# An antibody Fv against the strands of an SHSP domain

A tyrosine lying within reach of several arginines marks the centre of this site, a set of β-strands on an SHSP domain-containing protein from the TACK group of archaea. The binder is an antibody Fv. Nothing here is measured in a lab: both the structures and the effect of each change come from computer prediction.

Target sequence: MVDQIKLSMDIPGVEKKNLELKVSEKTVIVRASAVIGKRNVHYYRRIDLPVEIDPDSVKARLTAGVLEITARIKPRGFREVTVE

Starting design: VH: DVQLQESGPSLVKPSQTLSLTCSVTGDSVEGGGWSWIRKFPGNRLEYMGFVDSDGDINYNPSLKSRISITRDTSKNQYYLDLNSVTTEDTATYYCANANGEYWGQGTLVTVSA VL: DIVLTQSPATLSVTPGNSVSLSCRASQSVDDWLHWYQQKSHESPRLLIKYATERLSGIPSRFSGSGSGTDFTLSINSVETEDFGMYFCQQELYQPLTFGGGTKLEIK

Backbone model:
Amino acid sequence: MVDQIKLSMDIPGVEKKNLELKVSEKTVIVRASAVIGKRNVHYYRRIDLPVEIDPDSVKARLTAGVLEITARIKPRGFREVTVE
Amino acid sequence: DVQLQESGPSLVKPSQTLSLTCSVTGDSVEGGGWSWIRKFPGNRLEYMGFVDSDGDINYNPSLKSRISITRDTSKNQYYLDLNSVTTEDTATYYCANANGEYWGQGTLVTVSA
Amino acid sequence: DIVLTQSPATLSVTPGNSVSLSCRASQSVDDWLHWYQQKSHESPRLLIKYATERLSGIPSRFSGSGSGTDFTLSINSVETEDFGMYFCQQELYQPLTFGGGTKLEIK
């Protein structure tokens, strides 16, 4: 079984070429830009995650101005401790 | 073309609140992330905090009890309030967008009796 | 807090020569390290983001390298307009922190 997180945000008018997604085990940063009418609009969002994720599992989909991001939660490691 | 401009007093007395305004043109305050940074005498830079596009606030913990960053989308401005200032708060204050590409010119604020 | 240690504190160079500026982080910041230039009486100017990505409009003589804890800003064939302060800044951990700076000055 695989635990995931899913994030979504509205970024109307953004094309994929103007979208930058930077991730770490604990943080997601979204940078994007669009022109809406005559105005430039820059989007910035920093999300500090409550759990660690696997950055290599991150997938993003931009559909109709909604950015969806999914990532697997990093499995917690068990370590056996020898009792002497 | 995005431009940021700081405004506010250049002299503040100890124990008072330092209040600054950043006026933004060429972009919407509602859409972007906006930050305050200060430069102390001796060239040390300190990131004070930011407000993101959803209105979420991130403050430097060293300032958390004293700092407030707010915005007014109708005026396309955002603000810094720093309470209970001391002479150690003397610095040049910059507003900037959160990704660091656009900065105001900076405003020197001196805290002195 | 992540401490960024920049060295040397001052670097004197004759225009035309190449230099490297060092930034060392107290723990890994992956590639979430940025470089700024600040000339006298000017605001900081972002040169390099995420260790290696030069911003549009920044001359190709500037380049960044490194990851983890050790980062370098290289300036090939320094020009007179390049003199000033250089700061690194990390974005991985809050609070965001700056290095103490390197002053690049004419020899």

Binder residues carry the prefix H: for the heavy chain or L: for the light chain, and target residues have no prefix. Numbering runs sequentially along each chain and follows no antibody scheme.

The central tyrosine is Y44. In the starting model the heavy chain follows the strand from H42 to R46, while the light chain covers the neighbouring strands around K22, I29 and R31 and reaches across to Y44 and R46. Each mutant is made from the best design so far and compared with it.

## Around the basic side chains

The first mutant, L:L96Y, sharply lowers predicted affinity. The leucine, in CDR-L3, only grazes R46, and the tyrosine version yields no reliable model of the complex. This position typically lies where the two variable domains meet, so a larger, more polar ring may disturb the floor of the binding site.

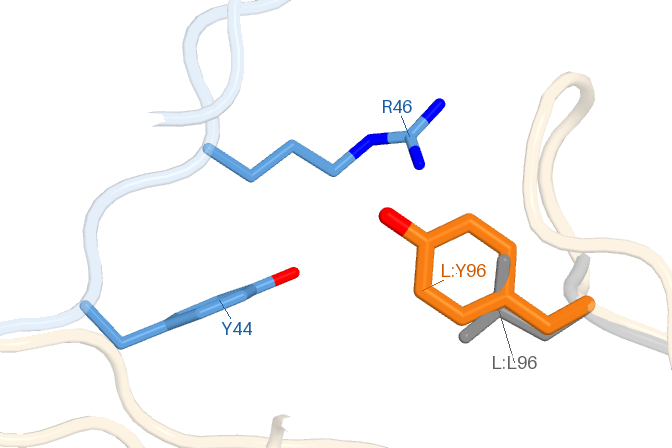
L:L96Y is overlaid on the earlier pose near Y44 and R46, with the old side chain in gray, the new one in orange and target residues in blue. The close-ups each come from a single predicted structure, whose polar contacts are dashed; the text goes by what most predictions agree on, which may be fewer bonds.

With H:D52L, predicted affinity also falls steeply. The CDR-H2 aspartate lies against R45 and forms a salt bridge with it, whereas the leucine mutant cannot be placed with confidence. Leucine is similar in shape but has no charge, and it probably suits the polar surroundings of the arginine poorly.

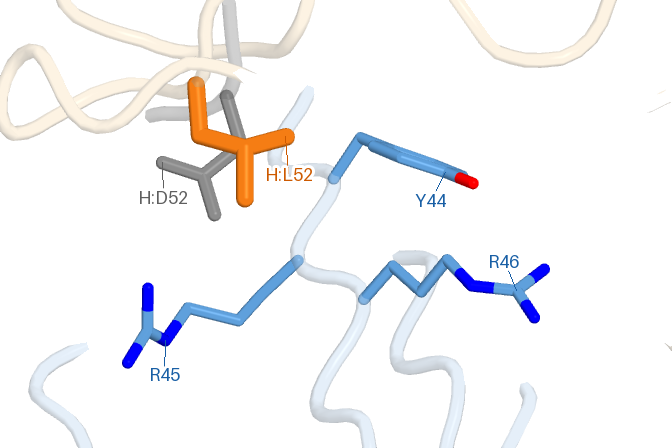
H:D52L is overlaid on the earlier pose beside Y44, R45 and R46.

L:D31Y brings a large fall in predicted affinity. This CDR-L1 aspartate forms a salt bridge with K22. Tyrosine removes the charge and adds bulk, and no dependable binding mode emerges, but this mutant alone cannot tell the two effects apart.

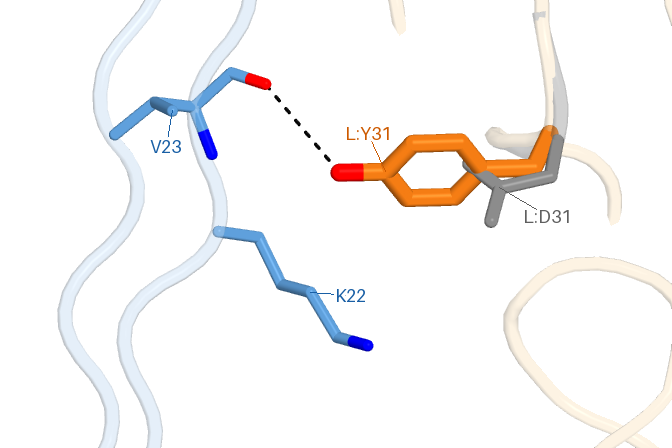
L:D31Y is shown with K22 and V23.

Predicted affinity falls far with L:Y50P. The CDR-L2 tyrosine rests against K22 and hydrogen-bonds to R31, while the proline mutant has no trustworthy pose. Proline offers neither the ring face nor the hydroxyl, and it may also strain the loop.

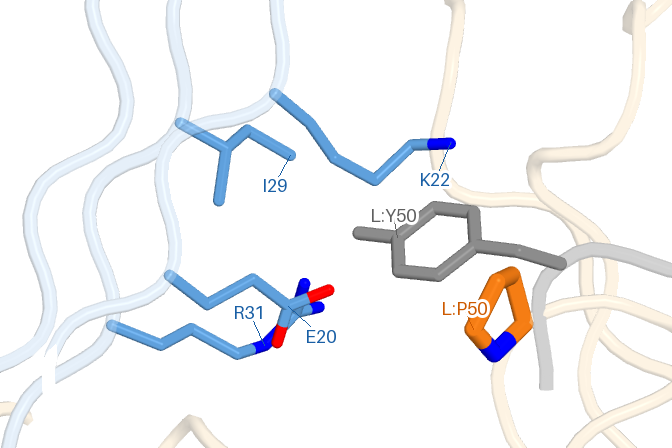
L:Y50P is shown with E20, K22, I29 and R31.

For L:D31E, predicted affinity again falls heavily. Glutamate keeps the negative charge that pairs with K22, yet the complex can no longer be modelled convincingly. Together with the tyrosine result, this suggests that the position needs the short reach of aspartate, and that charge alone is insufficient. The starting design remains the best design so far.

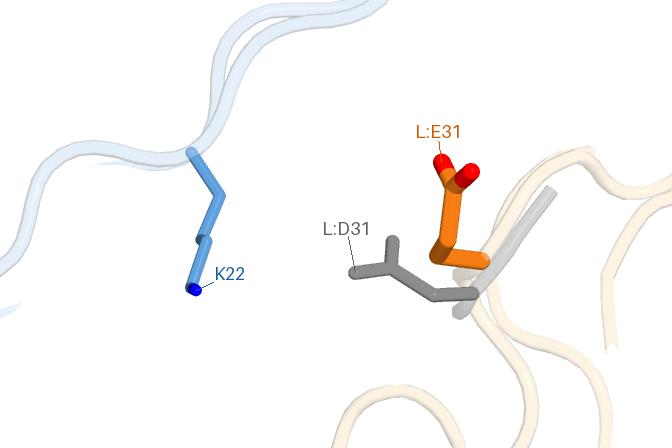
L:D31E is shown with K22.

## Loops lying across the strands

The next mutant combines H:S53T, H:N99H and L:D30E, and predicted affinity rises. H:T53 keeps the serine's hydrogen bonds to the Y44 backbone and adds contact with Y43, plausibly through its extra methyl group. In CDR-H3, H:H99 lies against R31 as the asparagine did and now hydrogen-bonds to it too. L:E30 brushes V23 and S24, where the aspartate brushed only S24. The gain cannot be assigned to any single change, and all three are carried forward.

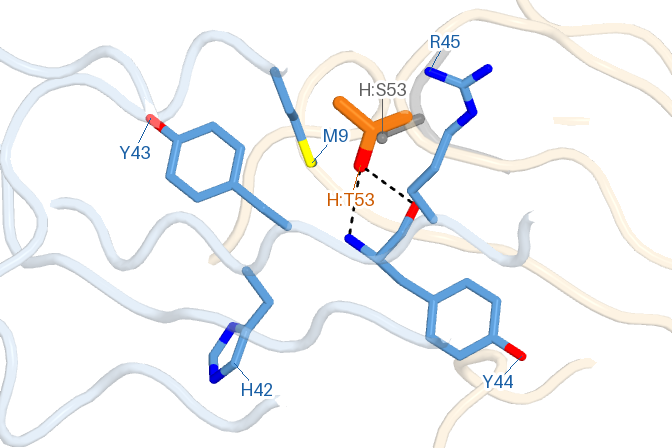
H:S53T is shown with M9, H42, Y43, Y44 and R45.

Combining L:W32K, L:L92F and L:Y93R makes predicted affinity fall sharply. Beforehand, L:W32 spreads over K22, V23, S24, T27 and I29, the backbone of L:L92 hydrogen-bonds to R46, and L:Y93 just reaches that arginine. The mutant gives no credible complex. Losing the broad ring and adding positive charge near K22 and R46 are both plausible causes, although the changes are not separated.

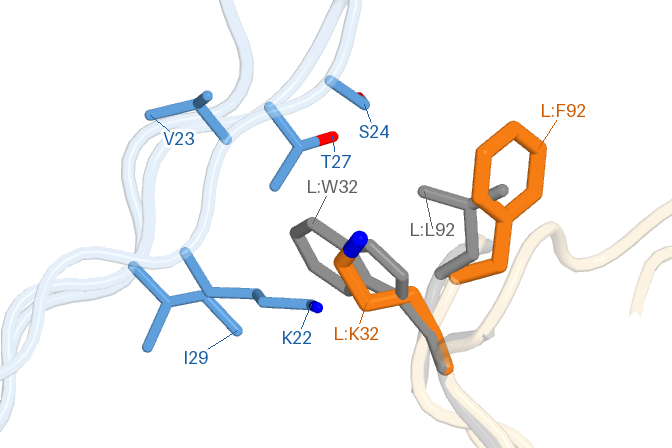
L:W32K and L:L92F are overlaid on the earlier pose near K22, V23, S24, T27 and I29.

H:G33D produces a steep fall in predicted affinity. The glycine, at the end of CDR-H1, touches H42 and Y44 only lightly, and with aspartate the binding mode becomes uncertain. There may be no room for a charged side chain where the loop approaches the strand.

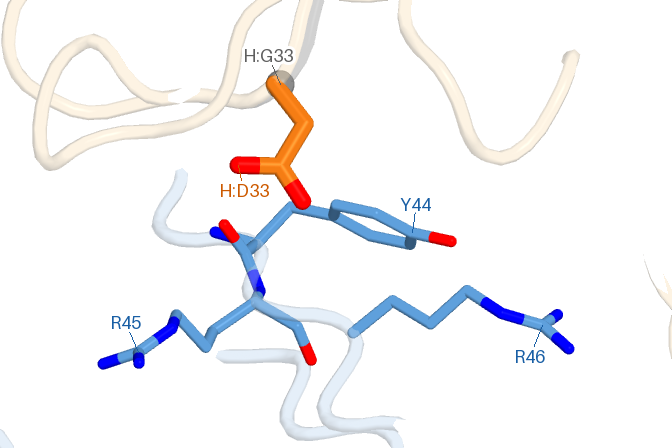
H:G33D is overlaid on the earlier pose beside Y44, R45 and R46.

With L:W32F, predicted affinity rises. Phenylalanine still covers K22, V23, S24 and I29, giving up only T27. New contacts appear in the heavy chain: H:D27 meets N40, H:G33 forms a backbone hydrogen bond with H42, and H:N76 hydrogen-bonds to R39. The smaller ring may preserve the nonpolar contact while letting the whole Fv settle more closely. This mutant becomes the best design so far.

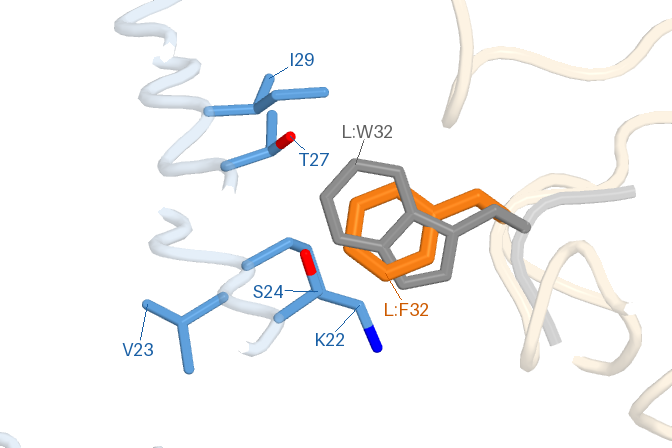
L:W32F is shown with K22, V23, S24, T27 and I29.

## The central tyrosine and its strand

H:A98V leaves predicted affinity essentially unchanged. Both side chains rest against Y44 from CDR-H3. The mutant adds a hydrogen bond from the H:H99 backbone to R31 and contact between L:E91 and Y44, without evident benefit. Either small nonpolar residue seems to fit, and alanine stays.

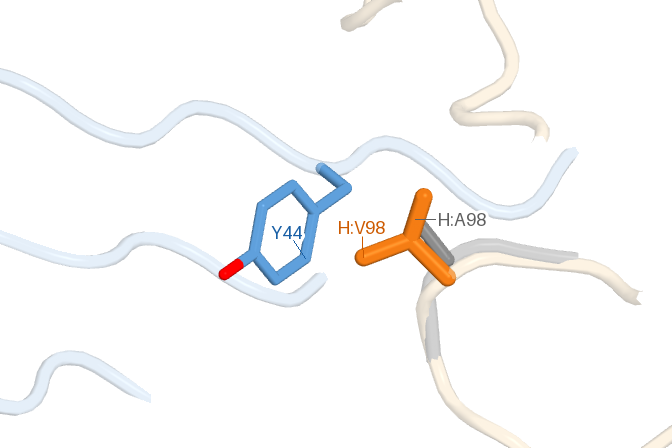
H:A98V is shown with Y44.

Predicted affinity falls a long way with L:L92D. The leucine hydrogen-bonds to R46 through its backbone, which aspartate could do in principle, yet the mutant finds no reliable pose. That contact does not explain the loss. The side chain may help to shape CDR-L3, or its surroundings may disfavor a charge.

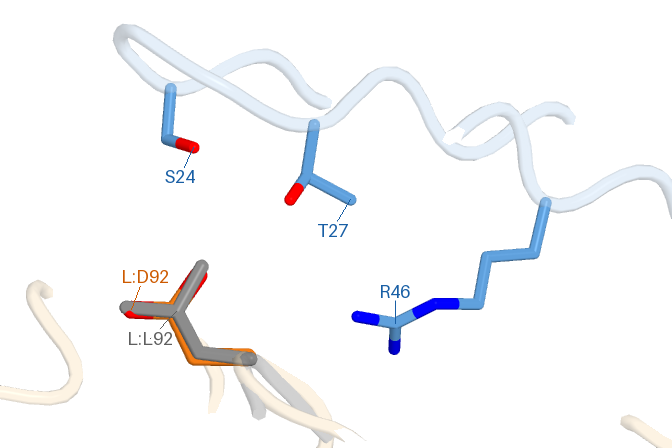
L:L92D is overlaid on the earlier pose near S24, T27 and R46.

H:G31L raises predicted affinity. The glycine only skims V41, H42 and Y43, whereas leucine sits against V41, a natural pairing of aliphatic side chains that probably contributes to the gain. Elsewhere H:H99 reaches A32, L:K49 closes on E20 and L:E30 hydrogen-bonds to S24. H:N76 loses its bond to R39, while H:D27 and L:Y50 loosen against H42 and R31, respectively. The leucine is carried forward.

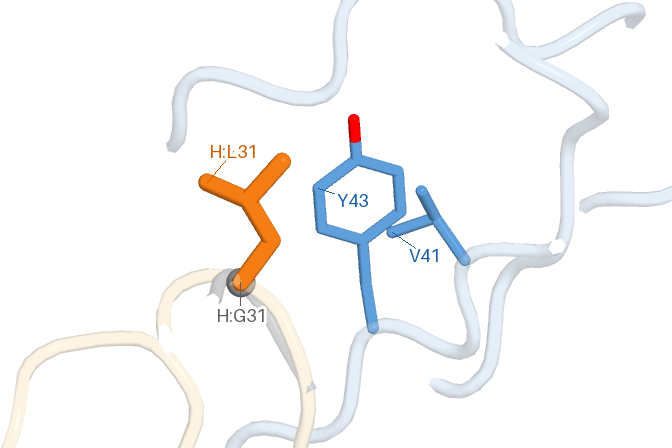
H:G31L is shown with V41 and Y43.

After H:H99G, predicted affinity holds about level. By this stage the histidine touches R31, A32, H42 and Y44 and hydrogen-bonds to the Y43 backbone. Glycine offers only a backbone hydrogen bond to R31, and several CDR-H1 contacts with N40 are lost. However, L:H34 and L:Y50 gain contacts with R31, and H:D27 with V41, which may compensate. A well-connected side chain can therefore be dispensable, although the best design so far keeps its histidine.

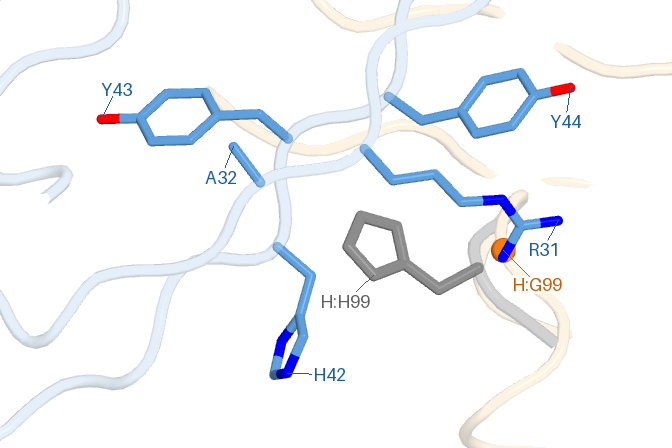
H:H99G is shown with R31, A32, H42, Y43 and Y44.

## The flanks and the light-chain patch

With H:G26Y, H:D54N and L:Y50E together, predicted affinity falls. H:Y26 retains the glycine's backbone hydrogen bonds to N40, and H:N54 stays against R45 but loses the salt bridge. L:E50 still touches K22 and turns the hydrogen bond with R31 into a salt bridge, but it brings negative charge close to E20. L:K49 loosens against E20 and lies near the like-charged R31, and L:E30 loses its bond to S24. Poorer charge matching overall is a reasonable inference, with no single change established as the cause.

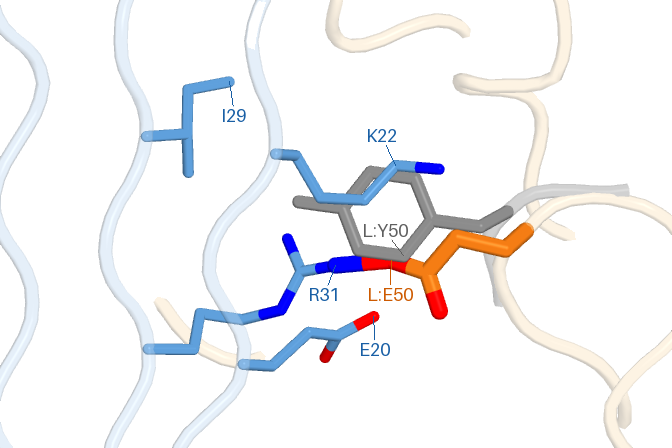
L:Y50E is shown with E20, K22, I29 and R31.

The combination of H:D27T, H:Y102H and L:L96F causes a large fall in predicted affinity. In the best design so far, H:D27 touches N40 and hydrogen-bonds to H42, H:Y102 lies against H42, and L:L96 grazes R46. The mutant cannot be positioned with any certainty. Altering both partners of H42 may be costly, but an aromatic ring replacing L:L96 could suffice, as tyrosine did on its own.

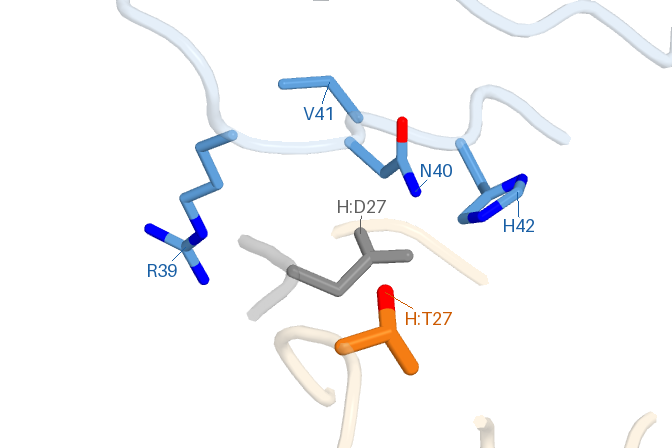
H:D27T is shown with R39, N40, V41 and H42.

Predicted affinity falls steeply with H:L31I, L:K49D and L:L92P. Isoleucine keeps V41 and adds Y43, while proline keeps the backbone bond to R46 and adds one to T27. The charge reversal at framework residue L:K49 trades a salt bridge with E20 for one with R31. H:E101 also pairs with R31 and L:E30 draws closer to S24 and E25, but H:V2 and H:G26 lose N40. The new contacts do not account for the outcome, which may reflect an unpartnered E20, a constrained CDR-L3 or a shifted pose.

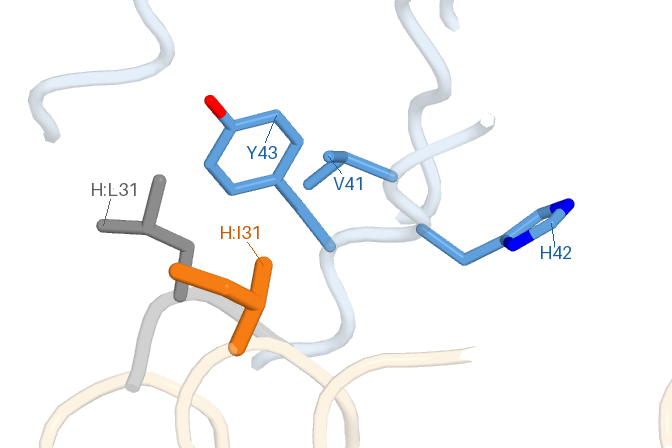
H:L31I is shown with V41, H42 and Y43.

H:Y102Q, L:F32Y and L:E91L together lower predicted affinity greatly. The original residues cover much of the site: H:Y102 meets H42, and L:F32 spans K22 to S24 and I29. L:E91 touches I29, forms a salt bridge with R31 and hydrogen-bonds to Y44 and, through its backbone, to R46. No convincing complex remains. Leucine cannot supply the glutamate's polar side-chain interactions, making it a likely cause, but the other changes may contribute.

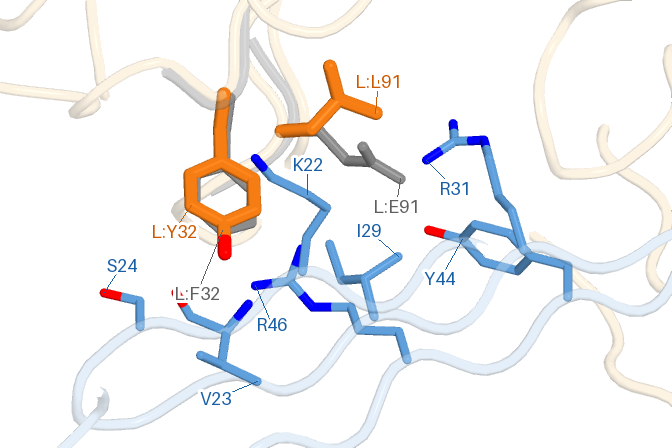
L:F32Y and L:E91L are overlaid on the earlier pose among K22, V23, S24, I29, R31, Y44 and R46.

## The whole interface

The best design overall carries H:G31L, H:S53T, H:N99H, L:D30E and L:W32F. Its predicted affinity is far above that of the starting design, and its interface is modelled with confidence.

Final design: VH: DVQLQESGPSLVKPSQTLSLTCSVTGDSVELGGWSWIRKFPGNRLEYMGFVDTDGDINYNPSLKSRISITRDTSKNQYYLDLNSVTTEDTATYYCANAHGEYWGQGTLVTVSA VL: DIVLTQSPATLSVTPGNSVSLSCRASQSVEDFLHWYQQKSHESPRLLIKYATERLSGIPSRFSGSGSGTDFTLSINSVETEDFGMYFCQQELYQPLTFGGGTKLEIK

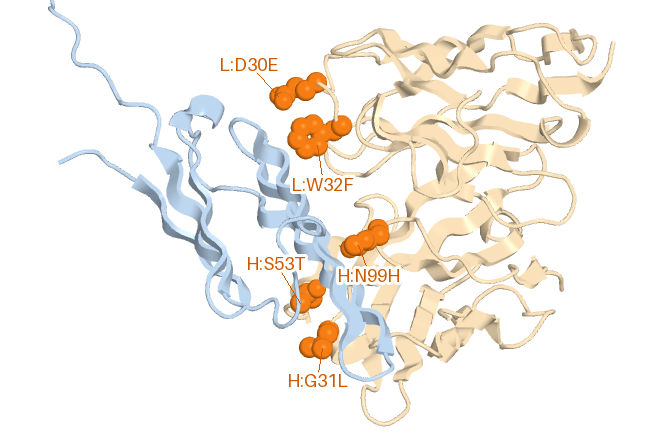
The final complex is shown with the target in pale blue, the binder in pale orange and side chains that differ from the start as orange spheres.

## What this target wants from a binder

The predictions favor precisely placed acids against the target's basic side chains. K22 takes the short aspartate of L:D31. R45 takes H:D52 and H:D54, although only the latter forms a salt bridge in the final model. L:E91 links R31 to Y44, but its contribution is never isolated. The acidic E20 is the local exception, pairing with L:K49, and both mutants that add an acid nearby fare worse, though alongside other changes.

Nonpolar contact is favored at L:F32, where phenylalanine outperforms tryptophan over K22 to S24 and I29, and at H:L31 against V41. Y44 is met by H:F50 and by alanine or valine at heavy-chain position 98, while H:T53 bonds to its backbone. L:Y50 supplies a ring beside K22 and a hydrogen bond to R31. H:H99, despite its many neighbours, can give way to glycine.

The predictions disfavor larger residues in place of L:D31, leucine for H:D52, proline for L:Y50, aspartate for H:G33 or L:L92, and an aromatic ring for L:L96. Positions that make only slight or backbone contact with this target can still have strict side-chain requirements.